# Side-chain changes in a nanobody against Novel plant SNARE 13

The target is Novel plant SNARE 13 isoform X4, from Pentapetalae: MATSLQMSPQVEQILGEIRDNFRFLANGFQRLDKIKDSNRQSKQLEELKDKMVECKRLIKEFDREIKDEEGKNPPEVNKQLNDEKQSMIECAGSKARQGAAR

The starting nanobody, numbered sequentially like the target: DVQLVESGGGLVQPGGSLRLSCAYSGSISRLDAMDWYRQAPGKERELVAGIYRRVRTGADSTNYADSVKGRFTISRDSAKNTVYLQMNSLKPEDTAVYYCNADFFTSDGEYEYWGQGTQVTVSS

Co-folded model of the target and the binder:
Amino acid sequence: MATSLQMSPQVEQILGEIRDNFRFLANGFQRLDKIKDSNRQSKQLEELKDKMVECKRLIKEFDREIKDEEGKNPPEVNKQLNDEKQSMIECAGSKARQGAAR
Amino acid sequence: DVQLVESGGGLVQPGGSLRLSCAYSGSISRLDAMDWYRQAPGKERELVAGIYRRVRTGADSTNYADSVKGRFTISRDSAKNTVYLQMNSLKPEDTAVYYCNADFFTSDGEYEYWGQGTQVTVSS
Repeated sequence: MATSLQMSPQVEQILGEIRDNFRFLANGFQRLDKIKDSNRQSKQLEELKDKMVECKRLIKEFDREIKDEEGKNPPEVNKQLNDEKQSMIECAGSKARQGAAR
Repeated sequence: DVQLVESGGGLVQPGGSLRLSCAYSGSISRLDAMDWYRQAPGKERELVAGIYRRVRTGADSTNYADSVKGRFTISRDSAKNTVYLQMNSLKPEDTAVYYCNADFFTSDGEYEYWGQGTQVTVSS
């Protein structure tokens, strides 16, 4: 029957990219503390910071796309998509604080 | 820092055309999206058009308010660090101060910039 969240292929792709970014960040911060060499640690941190910027840009892209599609969706789908956006914003903030602690 | 400067506003008769420019200073790699907003006297500021670069492909995507679709076109000239709003078939209800707005992302946060605005008046 119906799925729990219906979205266009474009929105679905952007969401997938965001989720990939979150996985990369989570794994990357866990590995960061295990790197003993200061040069390698700094390079890893720079890569994580770049990924964080990419993630924030993807979340904004998600927001723009769901707003562009708002008139095509039932209200309950739009609410679910906005809730997902907010959840991702909160998750990105958590990752940013994790990076700043370093 | 990023600075945004609008130009191209003026007085025009109904049915006329104007081209607004938003020149930005700063690294182009850090400015991925630009929006045009407008605010008429006594009304809230509203989105008119936006242009943003998709992260995966690098291609520009555009969106428009329903009230301007088919009449307005947003475009970007990265070589000139400028975003344009071509406004055709202007109507008196398009009268407003037009602002450009940009979001700027760093690892430290999101920064939002607004231009000072340019007046567009459509009057016979």

All structures and binding effects described here are predicted by computation, not measured in a laboratory.

## V55L

The V55L variant's predicted affinity falls sharply. In the binder's CDR2, V55 lies against target E54, R57 and L58, and its backbone hydrogen-bonds to E61. Leucine adds only one carbon, yet the variant cannot be placed reliably, and the contacts do not explain why. The starting design is kept.

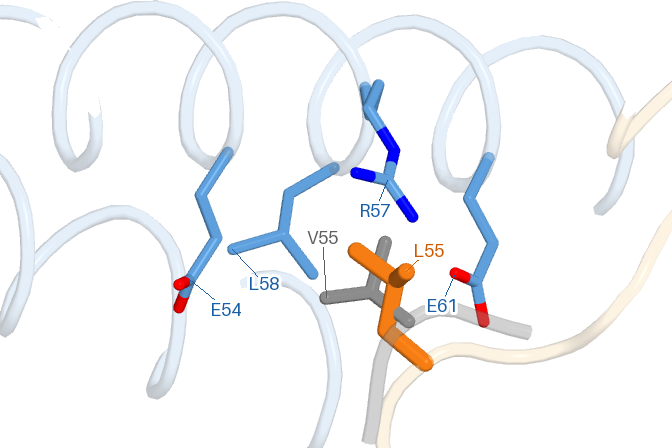
V55L overlaid on the earlier pose near target E54, R57, L58 and E61, with the old side chain gray, the new one orange and target residues blue. The close-ups each come from a single predicted structure, whose polar contacts are dashed; the description keeps to bonds found in a majority of the models.

## R54P

The predicted effect of R54P on binding is strongly unfavorable. Binder R54, in CDR2, forms salt bridges with target E61 and E65. Proline removes the charge and constrains the backbone, either of which could explain why no dependable pose emerges. The change is dropped.

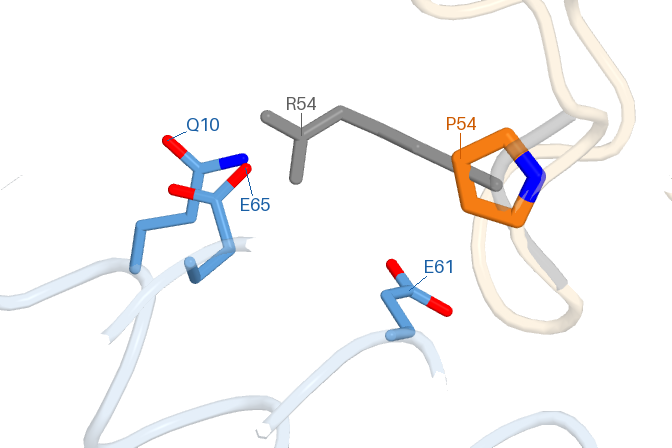
R54P with target Q10, E61 and E65.

## Y52N/S107G

The Y52N/S107G variant shows much poorer predicted binding. Binder Y52, in CDR2, rests against target E61 and R64 and hydrogen-bonds to E65, while S107 in CDR3 touches target K49. Both replacements offer less surface, and the pose becomes uncertain. Their effects cannot be separated, and neither is kept.

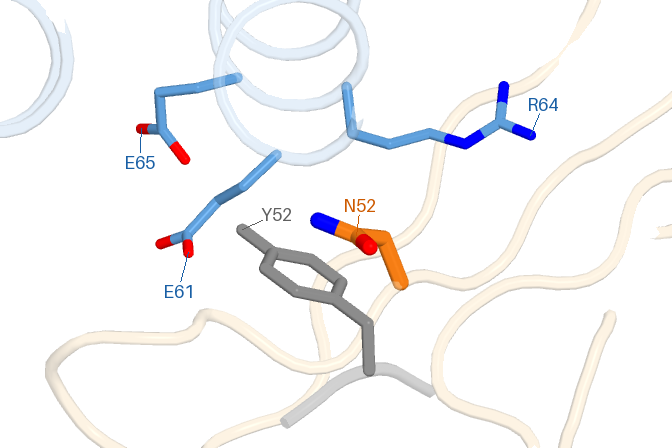
Y52N with target E61, R64 and E65.

## Y52V/R56G

Computed affinity drops steeply for Y52V/R56G. Valine lacks the ring and hydroxyl of binder Y52. Glycine removes the CDR2 side chain that contacts target Q13 and pairs with E17. Either loss may leave the complex without a settled arrangement, and the starting design stands.

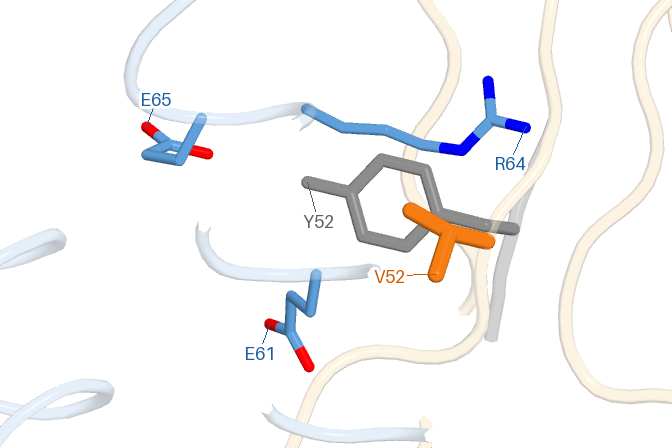
Y52V with target E61, R64 and E65.

## D32Y/R54K

D32Y/R54K has an unfavorable predicted effect on binding. In CDR1, tyrosine keeps D32's contact with target R57 but cannot form its salt bridge. Binder K54 only grazes target E61, without arginine's bridges to E61 and E65, and binder R56 leaves target Q13. Weaker charge pairing is a plausible cause, and both changes are discarded.

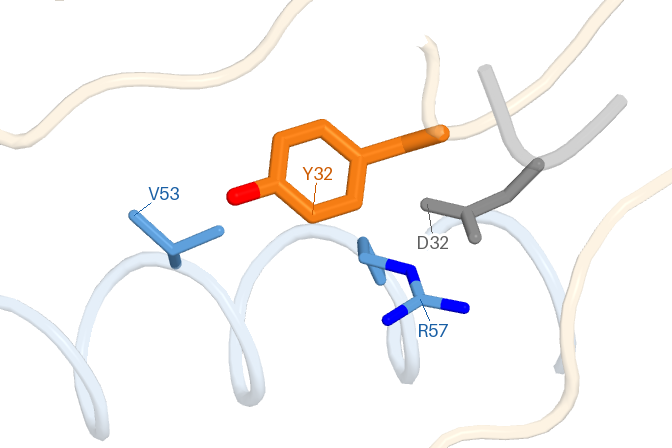
D32Y with target V53 and R57.

## V55Y/R56N

The V55Y/R56N variant shows far weaker modelled binding. It puts a large ring where binder V55 meets target E54, R57 and L58, and removes the charge that pairs binder R56 with target E17. With no trustworthy pose, crowding and lost attraction both remain possible explanations. Neither change is retained.

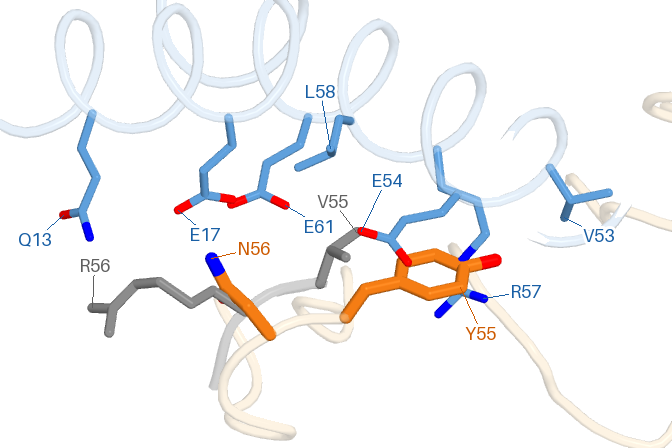
V55Y/R56N overlaid on the earlier pose, with target Q13, E17, V53, E54, R57, L58 and E61.

## F105V

The F105V variant's predicted affinity increases. In CDR3, valine touches target K56, R57 and K60, just as phenylalanine does. Binder T106 loses its backbone hydrogen bond to target K56, and binder S107 leaves target K49, so added contacts do not explain the gain. A smaller hydrophobic group may fit more easily among these long side chains. This becomes the best design so far.

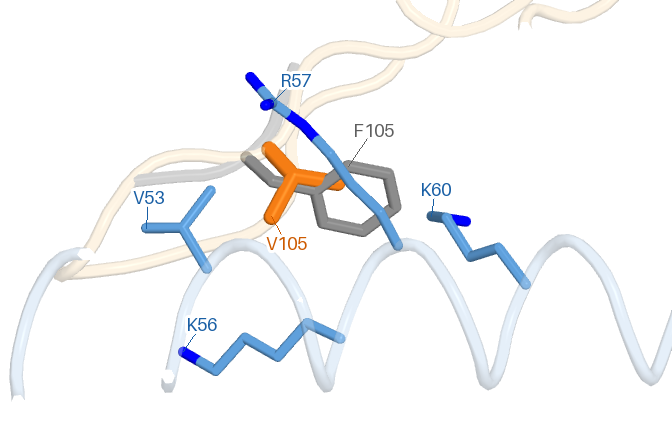
F105V with target V53, K56, R57 and K60.

## R30S

R30S has essentially no predicted effect on binding. Binder R30, in CDR1, lies against target R57, bringing like charges together. Serine makes no lasting contact, so relief from repulsion may offset the lost packing. R30 stays.

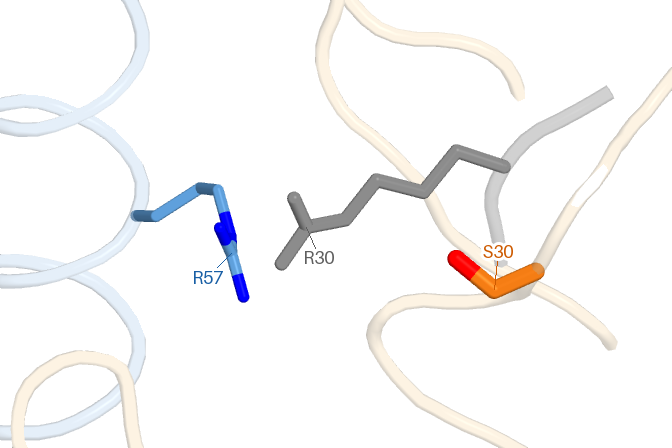
R30S with target R57.

## E110D

The E110D variant shows about the same predicted binding. In CDR3, aspartate preserves both glutamate's packing and its salt bridge with target K60. The flexible lysine apparently accommodates either length of acid. E110 is retained.

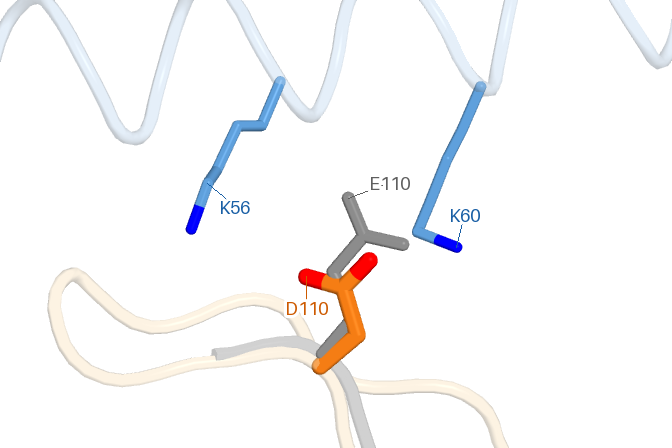
E110D with target K56 and K60.

## R53N

Computed affinity is maintained with R53N. Binder R53, in CDR2, only brushes target E61. Asparagine hydrogen-bonds to target R57 instead, and neighboring binder R54 gains a salt bridge with target E65. These additions bring no clear benefit, and the change is not adopted.

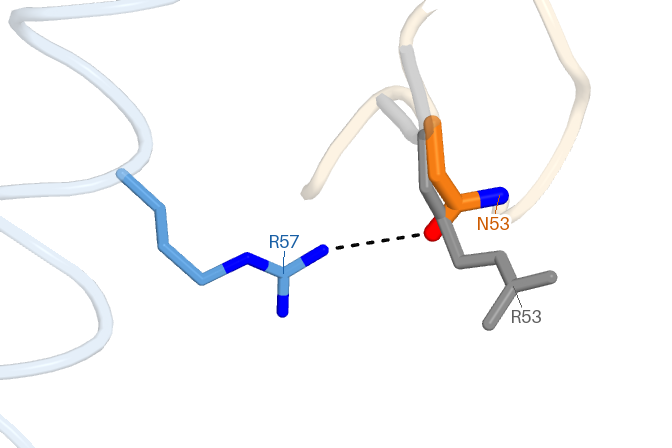
R53N with target R57.

## R54Q/D103S

The predicted effect of R54Q/D103S is neutral. In the best design so far, binder R54 rests against target E61 without a salt bridge, and glutamine preserves that contact. In CDR3, serine gives up D103's bridge to target K60, perhaps tolerably because binder E110 also pairs with that lysine. Neither change is carried forward.

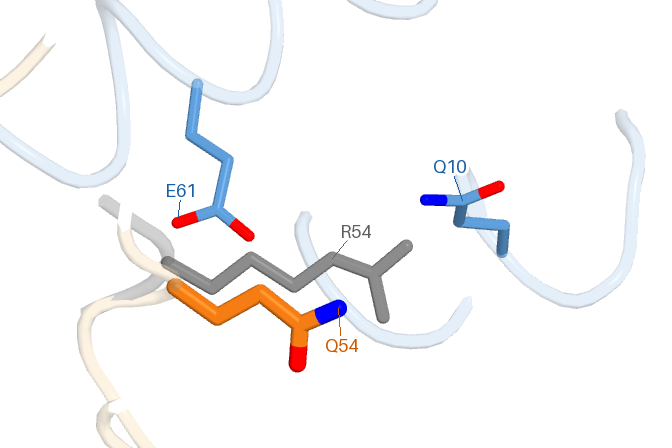
R54Q with target Q10 and E61.

## D32K

The D32K variant shows much poorer predicted binding. Binder D32 forms a salt bridge with target R57, and lysine reverses its charge beside a basic stretch of helix. Repulsion probably explains why no convincing pose is found. D32 is kept.

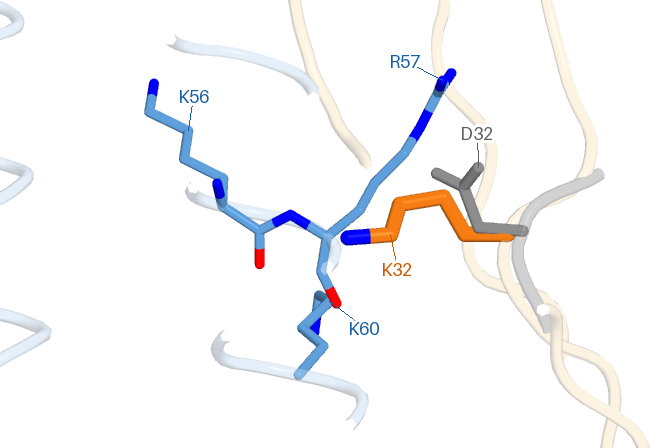
D32K overlaid on the earlier pose, with target K56, R57 and K60.

## V105F/E110F

Predicted affinity decreases greatly for V105F/E110F, and the binder's placement is unresolved. The first change restores the less favorable ring beside target K56, R57 and K60. The second removes an acidic partner of K60. Both may contribute, and both are rejected.

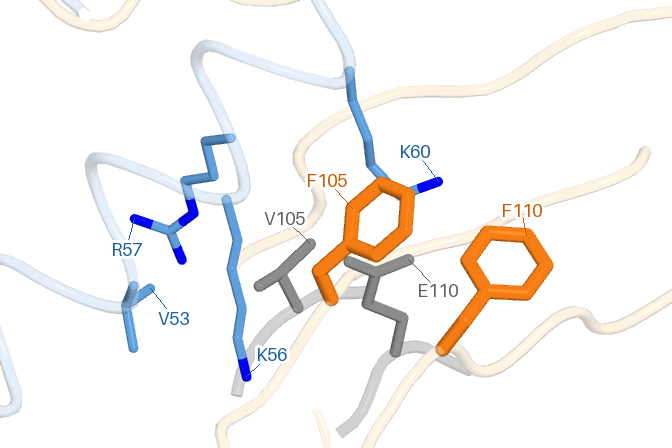
V105F/E110F overlaid on the earlier pose, with target V53, K56, R57 and K60.

## V105I

V105I has little effect on predicted binding. Isoleucine keeps the binder's contacts with target K56 and R57 and trades K60 for V53. Either branched aliphatic side chain seems to suit this surface, and V105 stays.

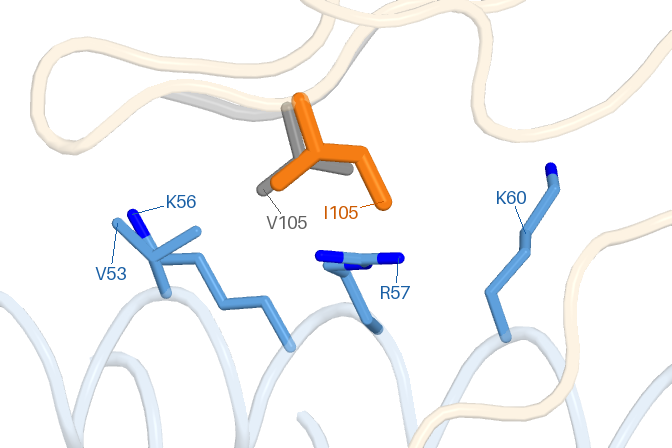
V105I with target V53, K56, R57 and K60.

## V55L in the F105V background

The V55L variant now shows better predicted binding. Leucine keeps valine's contacts with target E54, R57 and L58 and the backbone hydrogen bond to E61. Binder R54 gains contact with target I14 and a salt bridge with E17, while framework S61 hydrogen-bonds to target E65.

Only F105V distinguishes this design from the earlier V55L variant, so leucine's computed effect depends on its background. The smaller CDR3 residue may let CDR2 settle differently. F105V/V55L becomes the best design so far.

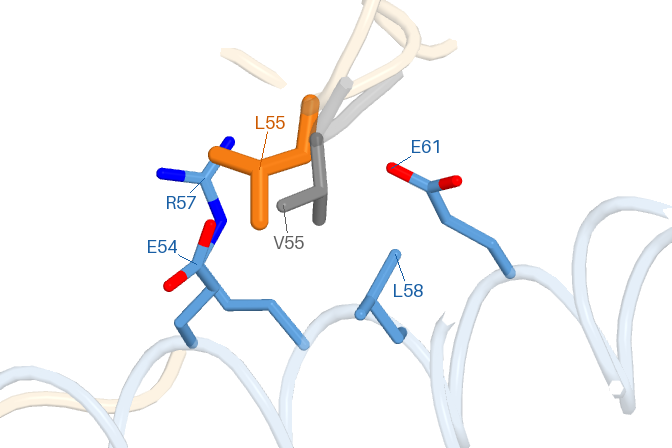
V55L with target E54, R57, L58 and E61.

## A33L/Y52M

Modelled affinity falls sharply for A33L/Y52M. In CDR1, A33 scarcely reaches target R64, whereas leucine lies against K60 and R64. Methionine keeps binder Y52's contacts with target E61 and R64 but loses E65, including the hydrogen bond.

Elsewhere, binder R53, K69 and D103 gain contacts with target R57, D68 and K60, respectively, while binder R54, S61 and V105 lose theirs with target I14, E65 and K60. Losing the hold on E65 may outweigh the additions, although neither change is tested alone. Both are dropped.

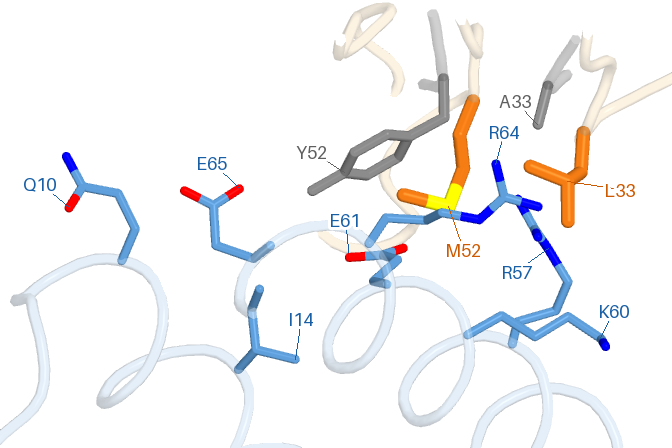
A33L/Y52M with target Q10, I14, R57, K60, E61, R64 and E65.

## E110Y

The predicted effect of E110Y is strongly unfavorable. Tyrosine cannot replace binder E110's salt bridge with target K60, and no reliable pose remains. Since aspartate is tolerated here, the lost charge, the added bulk or both are likely responsible. E110 stays.

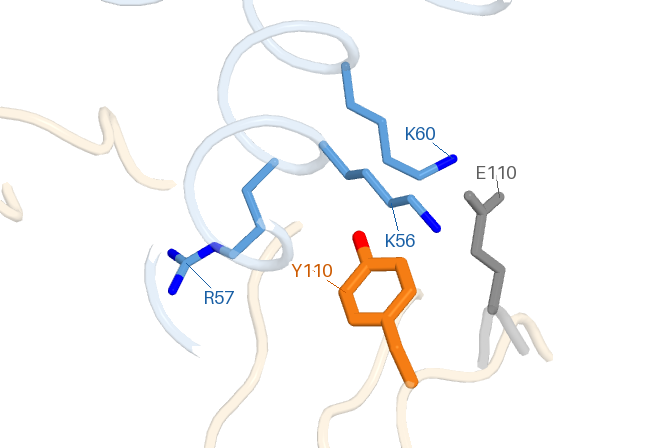
E110Y overlaid on the earlier pose, with target K56, R57 and K60.

## A33W/R56K

The A33W/R56K variant shows improved predicted binding. Where binder A33 just grazes target R64, tryptophan spreads across R57, K60, E61 and R64, whose carbon chains can support a broad ring. Binder K56 keeps arginine's contact with target E17, adds L58 and forms a salt bridge with E54, despite approaching the positive K51.

Binder R53 gains a backbone hydrogen bond to target R57, and framework N63 engages target R64 and E65. Binder D32 loses its bridge to target R57, while binder R54 and V105 lose packing against target E61 and K60, respectively. The gain cannot be assigned to either change alone, and both are kept.

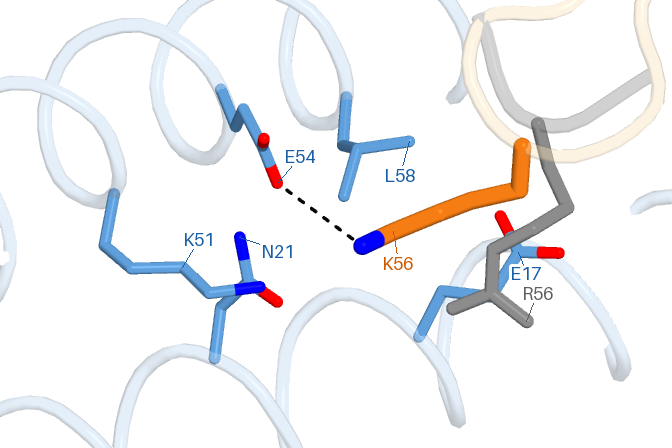
R56K with target E17, N21, K51, E54 and L58.

## The design A33W/V55L/R56K/F105V

The best design overall carries these four changes. It is predicted to bind far better than the starting nanobody, and its interface is modelled with confidence.

Its sequence is: DVQLVESGGGLVQPGGSLRLSCAYSGSISRLDWMDWYRQAPGKERELVAGIYRRLKTGADSTNYADSVKGRFTISRDSAKNTVYLQMNSLKPEDTAVYYCNADFVTSDGEYEYWGQGTQVTVSS

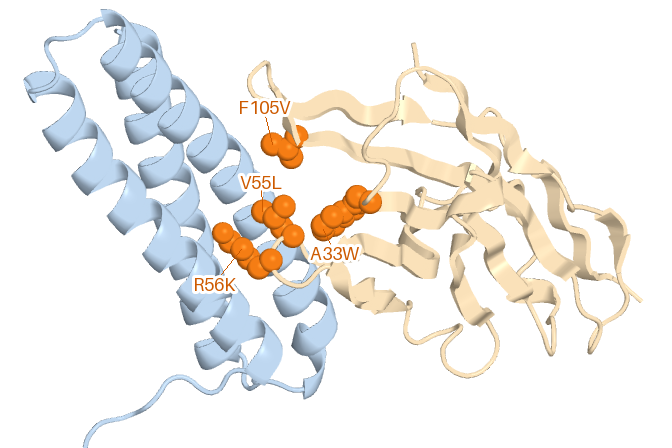
The final complex, with the target pale blue, the binder pale orange and side chains that differ from the start as orange spheres.

## What the predictions favor against this target

The site is helical and highly charged, and the predictions favor matching charges around a packed center. Target K60 and R64 are met by acids at binder positions 35, 103 and 110. Either glutamate or aspartate serves at 110, while D103 appears less critical. Target E17, E54 and E61 are met by binder R54 and K56, although glutamine at 54 is tolerated alongside D103S.

At the center, binder Y52 supplies a ring and a hydrogen bond to target E65, supported by framework S61 and N63. Position 105 favors valine or isoleucine near target K56. With V105 present, leucine at binder position 55 suits the patch around target L58. Tryptophan at binder position 33, tested only together with R56K, covers the stretch from target R57 to R64.

The predictions disfavor lysine at binder position 32, proline at 54 and aromatic residues at 110. Designs that replace Y52, put tyrosine at 55 or remove the charge at 56 also fare badly, though each carries a second change. As V55L shows, a change disfavored in one background can be favored in another.